# An antibody Fv against the cyanobacterial Rubisco small subunit

The target is the small subunit of ribulose bisphosphate carboxylase, the carbon-fixing enzyme, from Cyanophyceae; the sequence may cover only one domain.

Target sequence: MNGSLTIAWIREVLSQKFYIGVEQADTRRFRANSWSDCGVIRATQEEEAIAAVAQLLQRYPHQYVRLFSINPGTRQRGSGLVIQQPDVL

Starting antibody Fv: VH: EVQLVESGGGLVQPKGSLKLSCAASGFTFSDYDMNWVRQAPGKGLEWVARIRTKSKSYATYYADSVKDRFTISRDDSQSMLYLQMNNLKTEDTAMYYCVREEKSFTSRGSTPLLVYWGQGTLVTVSA VL: DIQMTQSTSSLSASLGDRVTISCRASQDIKSKLNWYQQKPDGTVKVLIYYADFLDSGVPSRFSGSGSGTDYSLTISNLEQEDIATYFCQQAYSNPFTFGGGTKLEIK

The predicted pose of the binder on its target:
Amino acid sequence: MNGSLTIAWIREVLSQKFYIGVEQADTRRFRANSWSDCGVIRATQEEEAIAAVAQLLQRYPHQYVRLFSINPGTRQRGSGLVIQQPDVL
Amino acid sequence: EVQLVESGGGLVQPKGSLKLSCAASGFTFSDYDMNWVRQAPGKGLEWVARIRTKSKSYATYYADSVKDRFTISRDDSQSMLYLQMNNLKTEDTAMYYCVREEKSFTSRGSTPLLVYWGQGTLVTVSA
Amino acid sequence: DIQMTQSTSSLSASLGDRVTISCRASQDIKSKLNWYQQKPDGTVKVLIYYADFLDSGVPSRFSGSGSGTDYSLTISNLEQEDIATYFCQQAYSNPFTFGGGTKLEIK
């Protein structure tokens, strides 16, 4: 995880009062731009959101993981940030 | 925008059958577990049925009150959720809601959450 | 099936009051307990998930607590807009059952 870039992104999303959506993909799906929805972090506090992301990465340790913002009012999603890539062998 | 639109409700006699539909749009339908929840007039919410995604083998679950009479199904290619209701009883009279489940993550774990609800379709079972 | 019991079916309170709504599960649900608000017009929204996490946009006068089999929702400084029916729901084991609801009225 690129910690400082991820934290800055989380901070910006929370400042807009948006949710954080989470997707994962194995290498084949990643190459096909085909992501599986993992769920949503609906936290309002930065510290909780960071802790939730950390726990989620432990759950998917060998996947690409992407975060994206969700506007709860319009329910539209913003562009994402890939925060994890699978380890090389 | 996430939208869930139920249809197929109406008036039906006891022991009759009815099939409800829910048209989904604004999201990748195949990625989400889906639920039916109902509410009889003047009563509380009652969870009715759940169907999981393909990765969970489309597993289905039912409330005891409807087991063996109702069948939940989905068509991922058309983004449709269905509820086949057979051998209907007067106590099945209710507003039926199509609900998209969402997994919510916290620092302590995750939980399913019923976030997006359709407008409902009314089923009235009356002699 | 896990039974969810809200022992109080209705509450009557004054503006500014603090009210507590109880919810009991028939077995340990590992804090996988959600609270929903249904407004008089029938719309349902999430208030609290995983026992005590406040959903975004929900006023801080709402809070959740509890673990194991016993959970509660507290509304402090009651406002007119809080007139609604409140449902707990366990999300630990299928089927994901609701409590019977607690209707809140303002005197």

Numbering runs sequentially along each chain. The site on the target comprises a strand from Ser36 to Ile41, the adjoining Arg42, and a helix face bearing Glu48, Gln55, Leu56 and Arg59, with Tyr19, Tyr60 and Arg75 nearby. All structures here are predictions, and every verdict on binding comes from scoring them, without measurement. Each step alters the working design, the best one so far.

## CDR-H3 along the helix and strand

Step 1 pairs heavy-chain Gly109Asn/Val115Asp, and the calculation strongly disfavors it. In the starting design, the backbone of Gly109 hydrogen-bonds to target Gln55, and Val115 packs against target Arg42. The variant has no reliable placement on the target, so its contacts are unknown and neither substitution can be blamed alone.

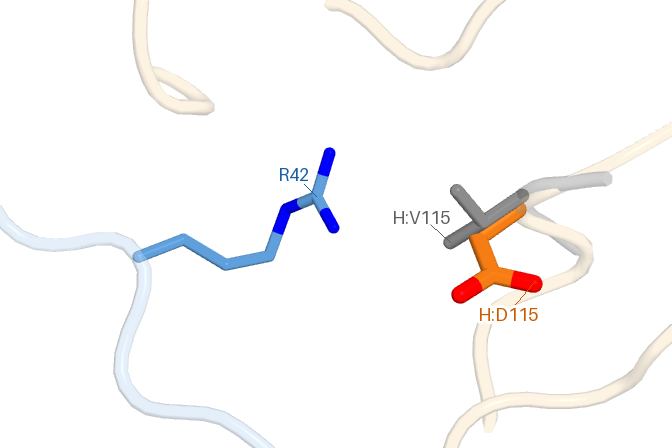
Heavy-chain Val115Asp near Arg42, overlaid on the earlier pose, with the old side chain gray, the new one orange and the target blue. Throughout, dashed lines are the polar contacts of just the one model drawn; the text follows the consensus of the predictions, so the two can differ.

With heavy-chain Gly109Thr in step 2, the modelled interface deteriorates sharply. No dependable pose replaces the one with the bond to target Gln55. Glycine takes little room and allows backbone angles that other residues resist, and the loop may need either property.

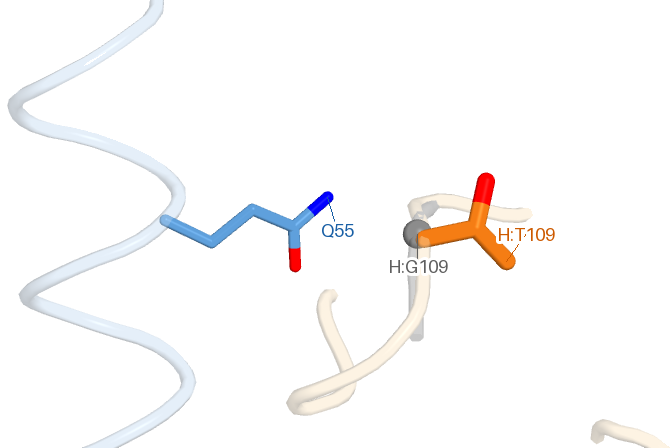
Heavy-chain Gly109Thr beside target Gln55.

Step 3, heavy-chain Phe105Leu/Gly109Ile, is expected to be a weaker binder. Phe105 lies against target Cys38, Gly39, Leu56 and Arg59, while its backbone pairs with that of Val40. Leucine offers less surface and isoleucine may strain the loop, but the docking is too uncertain to separate these effects.

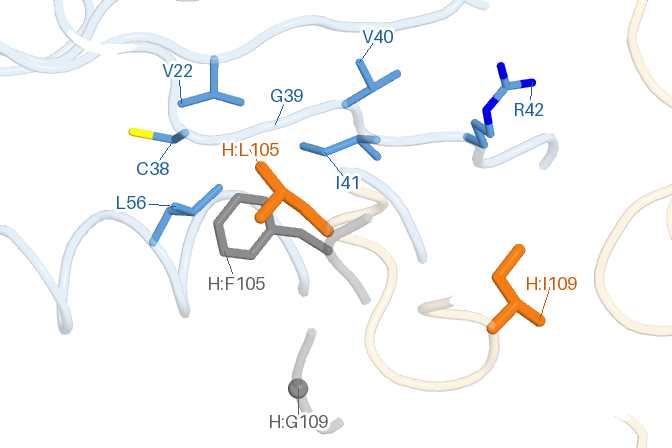
Heavy-chain Phe105Leu/Gly109Ile with target Val22, Cys38 to Arg42, and Leu56.

## The surroundings of Arg42 and Glu48

Light-chain Asp55Arg, step 4, is heavily disfavored by the calculation. This CDR-L2 aspartate forms a salt bridge with target Arg42 and a hydrogen bond with Tyr19. The variant cannot be placed with confidence, plausibly because it sets a long, positive side chain against another arginine.

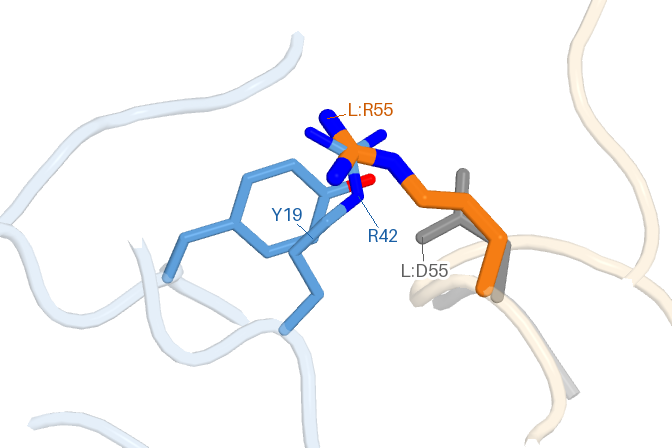
Light-chain Asp55Arg near target Tyr19 and Arg42, overlaid on the earlier pose.

Step 5 makes heavy-chain Ser107Thr, and a much weaker binder is expected. Ser107, in CDR-H3, hydrogen-bonds to target Glu48 through both backbone and side chain and rests on Ala51. Threonine keeps the hydroxyl, yet the pose becomes uncertain; its extra methyl may not fit so close to the helix.

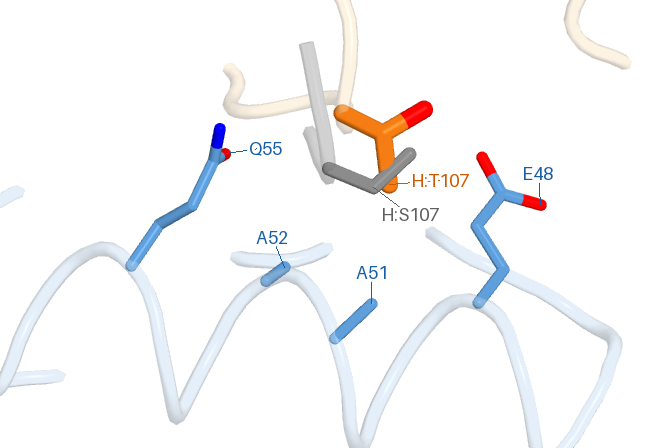
Heavy-chain Ser107Thr with target Glu48, Ala51, Ala52 and Gln55.

In step 6, heavy-chain Glu102Lys/light-chain Ser56Glu, the modelled interface deteriorates greatly. Glu102 of CDR-H3 lies on target Val40 and forms a salt bridge with Arg42, while Ser56 of CDR-L2 touches Tyr19. Reversing the charge beside Arg42 is a natural suspect, but the paired substitutions and an unsettled pose leave the cause open.

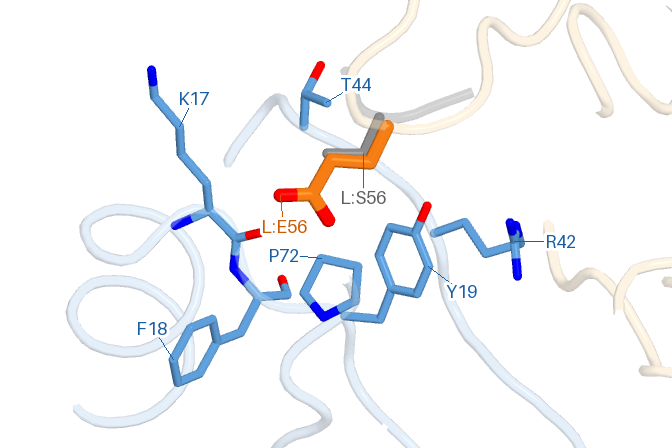
Light-chain Ser56Glu near target Tyr19 and Arg42, overlaid on the earlier pose.

The calculation strongly disfavors step 7, light-chain Phe53Thr. The CDR-L2 ring packs against target Glu48, and without it no convincing complex emerges. Threonine is probably too short to cover the same surface.

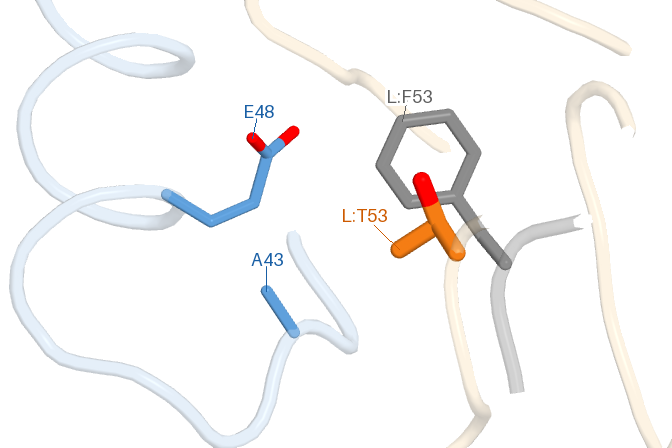
Light-chain Phe53Thr with target Ala43 and Glu48.

Step 8, light-chain Tyr49Lys, is expected to bind far more weakly. This framework tyrosine packs on target Arg42, and aromatic rings make good partners for arginine. Lysine removes the ring and adds a like charge, either of which could explain the poorly defined pose.

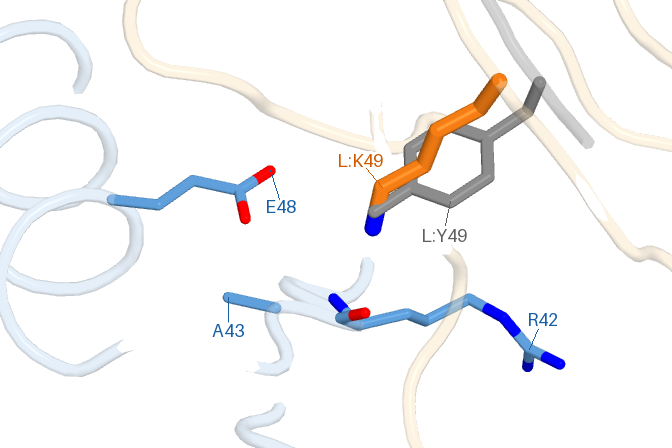
Light-chain Tyr49Lys with target Arg42, Ala43 and Glu48.

With light-chain Asp55Asn in step 9, the modelled interface improves, and this becomes the working design. The salt bridge to target Arg42 becomes a hydrogen bond, and the bond to Tyr19 goes. Elsewhere, heavy-chain Phe105 reaches target Val22, and heavy-chain Asp31 meets Ser36 while approaching the like-charged Asp37. The local contacts do not explain the gain. Perhaps, with heavy-chain Glu102 already pairing with Arg42, a neutral amide suffices and costs less to bury.

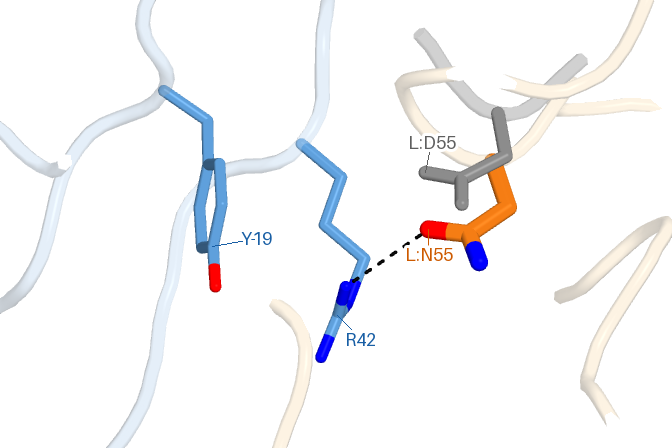
Light-chain Asp55Asn with target Tyr19 and Arg42.

Step 10 introduces heavy-chain Val115Glu, which the calculation disfavors by a wide margin. Val115 now only grazes target Arg42, and although glutamate might seem a good partner, the variant finds no secure pose. Both acids tried here fare badly, so valine may help support the base of CDR-H3.

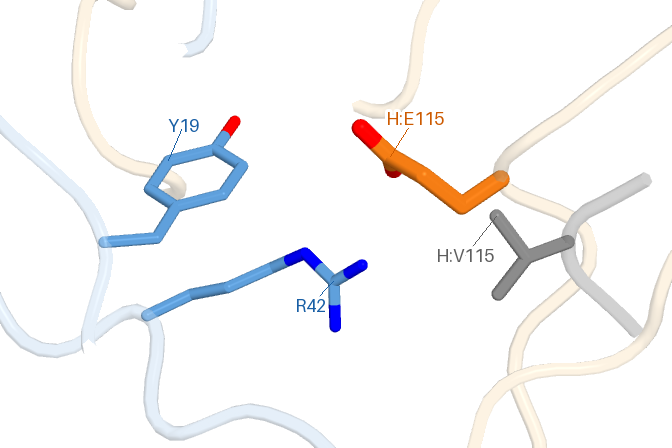
Heavy-chain Val115Glu with target Tyr19 and Arg42.

Light-chain Tyr49Glu follows in step 11, and the modelled interface deteriorates severely. The tyrosine's packing on target Arg42 gives way to an uncertain arrangement. Since both charges are disfavored here, the ring itself is probably what matters.

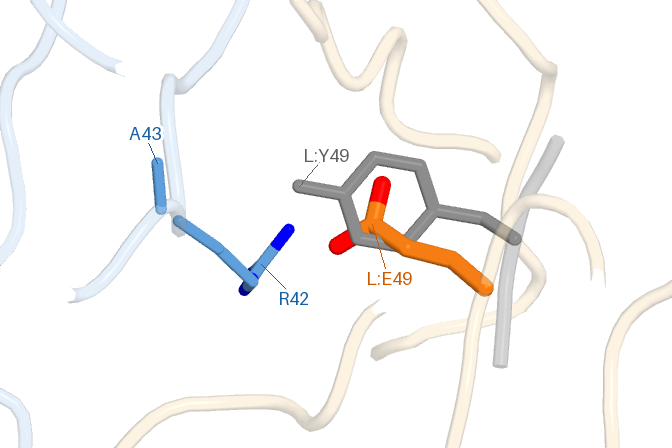
Light-chain Tyr49Glu with target Arg42 and Ala43.

## The groove between strand and helix, and its edges

Step 12, heavy-chain Phe105Arg, is expected to be a far weaker binder. In the working design, Phe105 nestles among target Val22, Cys38, Gly39, Leu56 and Tyr60. Arginine yields no trustworthy pose, likely because this largely nonpolar groove, bordered by Arg59, is a poor home for positive charge.

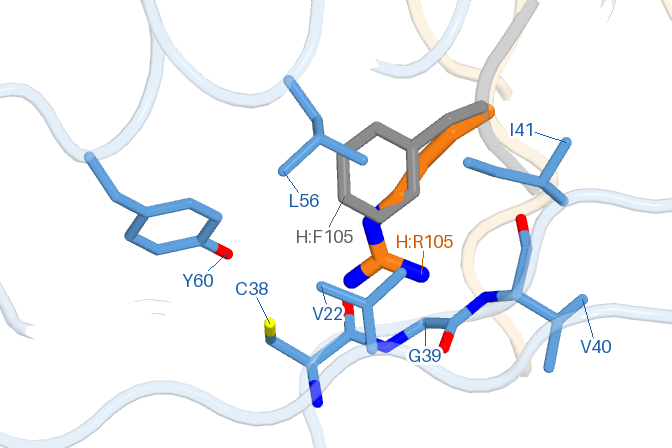
Heavy-chain Phe105Arg near target Val22, Cys38, Leu56 and Tyr60, overlaid on the earlier pose.

Heavy-chain Phe105Tyr, step 13, is strongly disfavored by the calculation. Tyrosine keeps the backbone pairing with target Val40, hydrogen-bonds to the Cys38 backbone, and packs on Gly39, Leu56 and Arg59, but loses Val22 and Tyr60. The hydroxyl may displace the ring, though these contacts hardly account for so large a drop.

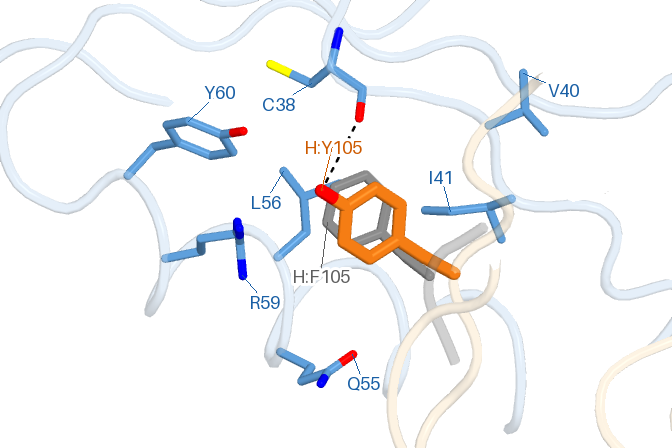
Heavy-chain Phe105Tyr with target Cys38, Val40, Leu56, Arg59 and Tyr60.

Step 14 combines heavy-chain Gly109Ala/light-chain Asn55Trp, and the modelled interface deteriorates drastically. Gly109 has only a glancing contact with target Gln55 by now, while Asn55 hydrogen-bonds to Arg42. A stiffer loop or a bulky indole beside Arg42 could be responsible; the unresolved pose cannot distinguish them.

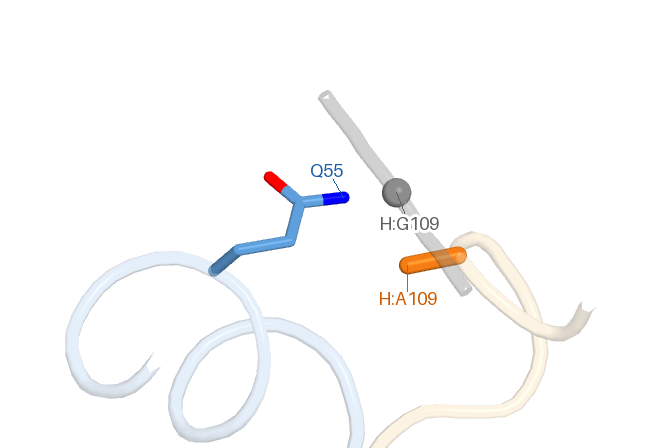
Heavy-chain Gly109Ala near target Gln55, overlaid on the earlier pose.

For heavy-chain Glu102Tyr in step 15, much weaker binding is expected. Glutamate packs on target Val40 and pairs with Arg42, whereas the tyrosine variant has no clear docking. Together with the earlier lysine variant, this suggests that the position needs its negative charge.

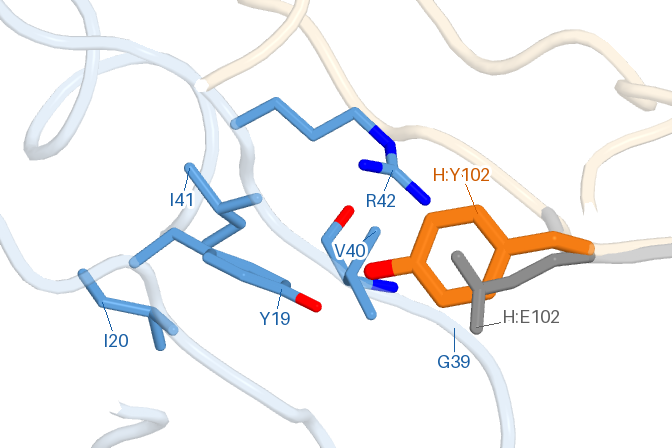
Heavy-chain Glu102Tyr near target Val40 and Arg42, overlaid on the earlier pose.

Step 16, heavy-chain Phe105Trp, is favored by the calculation and carried forward. Tryptophan gives up target Val22 but keeps Gly39, Leu56, Tyr60 and the Val40 backbone pairing, adds packing on Gln55 and Arg59, and hydrogen-bonds to the Cys38 backbone. Heavy-chain Ser107 trades its Ala51 contact for a backbone bond to target Gln55, and heavy-chain Lys103 no longer sits near the like-charged Arg59. Tyrosine also bonds to Cys38, so the advantage more likely comes from the indole's broader coverage of the helix.

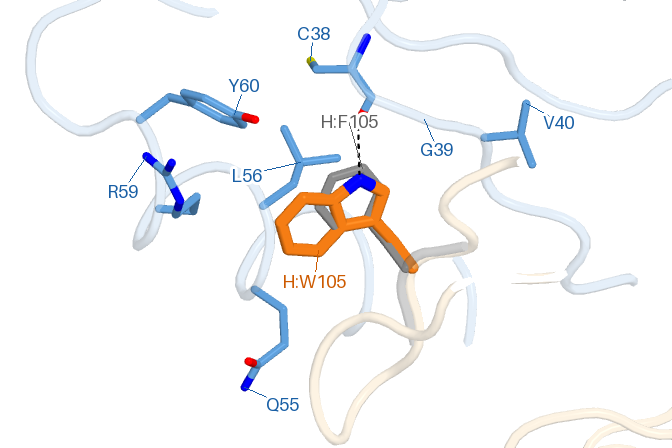
Heavy-chain Phe105Trp with target Cys38, Val40, Gln55, Leu56, Arg59 and Tyr60.

Step 17, heavy-chain Tyr32His/Ser104Thr, is expected to be a stronger binder, and both substitutions are kept. In CDR-H1, histidine preserves the tyrosine's hydrogen bond and packing with target Asp37, and heavy-chain Asp31 now packs on Asp37 without the close approach of like charges. In CDR-H3, Thr104 packs on target Val40 and Arg42, which serine only brushes. The added methyl may fill a gap, but neither substitution is tested alone.

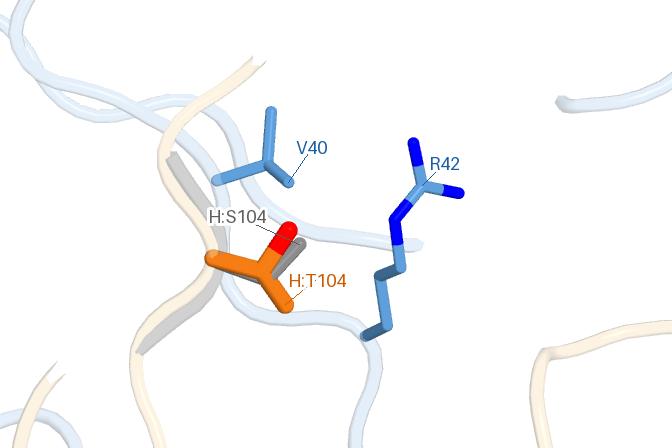
Heavy-chain Ser104Thr with target Val40 and Arg42.

## The whole interface

The best design carries heavy-chain Tyr32His/Ser104Thr/Phe105Trp and light-chain Asp55Asn. Its interface is predicted with confidence, and it is expected to be a far stronger binder than the start.

Final sequence: VH: EVQLVESGGGLVQPKGSLKLSCAASGFTFSDHDMNWVRQAPGKGLEWVARIRTKSKSYATYYADSVKDRFTISRDDSQSMLYLQMNNLKTEDTAMYYCVREEKTWTSRGSTPLLVYWGQGTLVTVSA VL: DIQMTQSTSSLSASLGDRVTISCRASQDIKSKLNWYQQKPDGTVKVLIYYADFLNSGVPSRFSGSGSGTDYSLTISNLEQEDIATYFCQQAYSNPFTFGGGTKLEIK

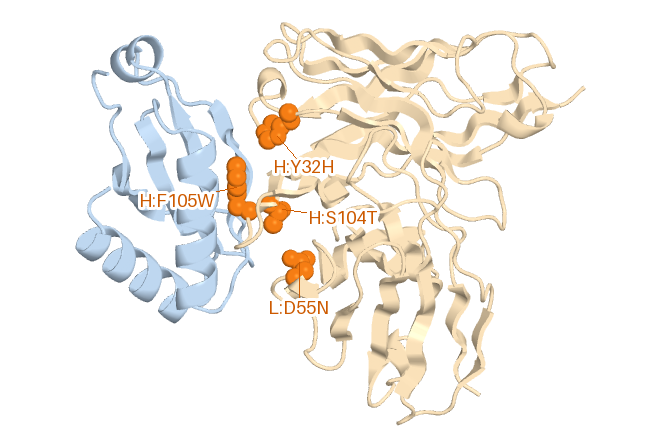
The final complex, with the target pale blue, the binder pale orange and the substituted side chains as orange spheres.

The predictions favor a CDR-H3 that pairs its backbone with target Val40 and sets tryptophan at heavy-chain 105 between strand and helix. Phenylalanine comes next, while tyrosine and arginine fare badly. Along the helix, they favor the small heavy-chain Ser107 and Gly109, and the ring of light-chain Phe53 against target Glu48. Heavy-chain His32 by target Asp37 and Thr104 by Val40 are supported only as a pair.

Around target Arg42, the calculation favors an acid at heavy-chain 102, an aromatic ring at light-chain 49, a compact neutral amide at light-chain 55 and valine at heavy-chain 115. It argues against enlarging heavy-chain 107 or 109, placing positive charge beside Arg42, or adding acids simply because that arginine is near.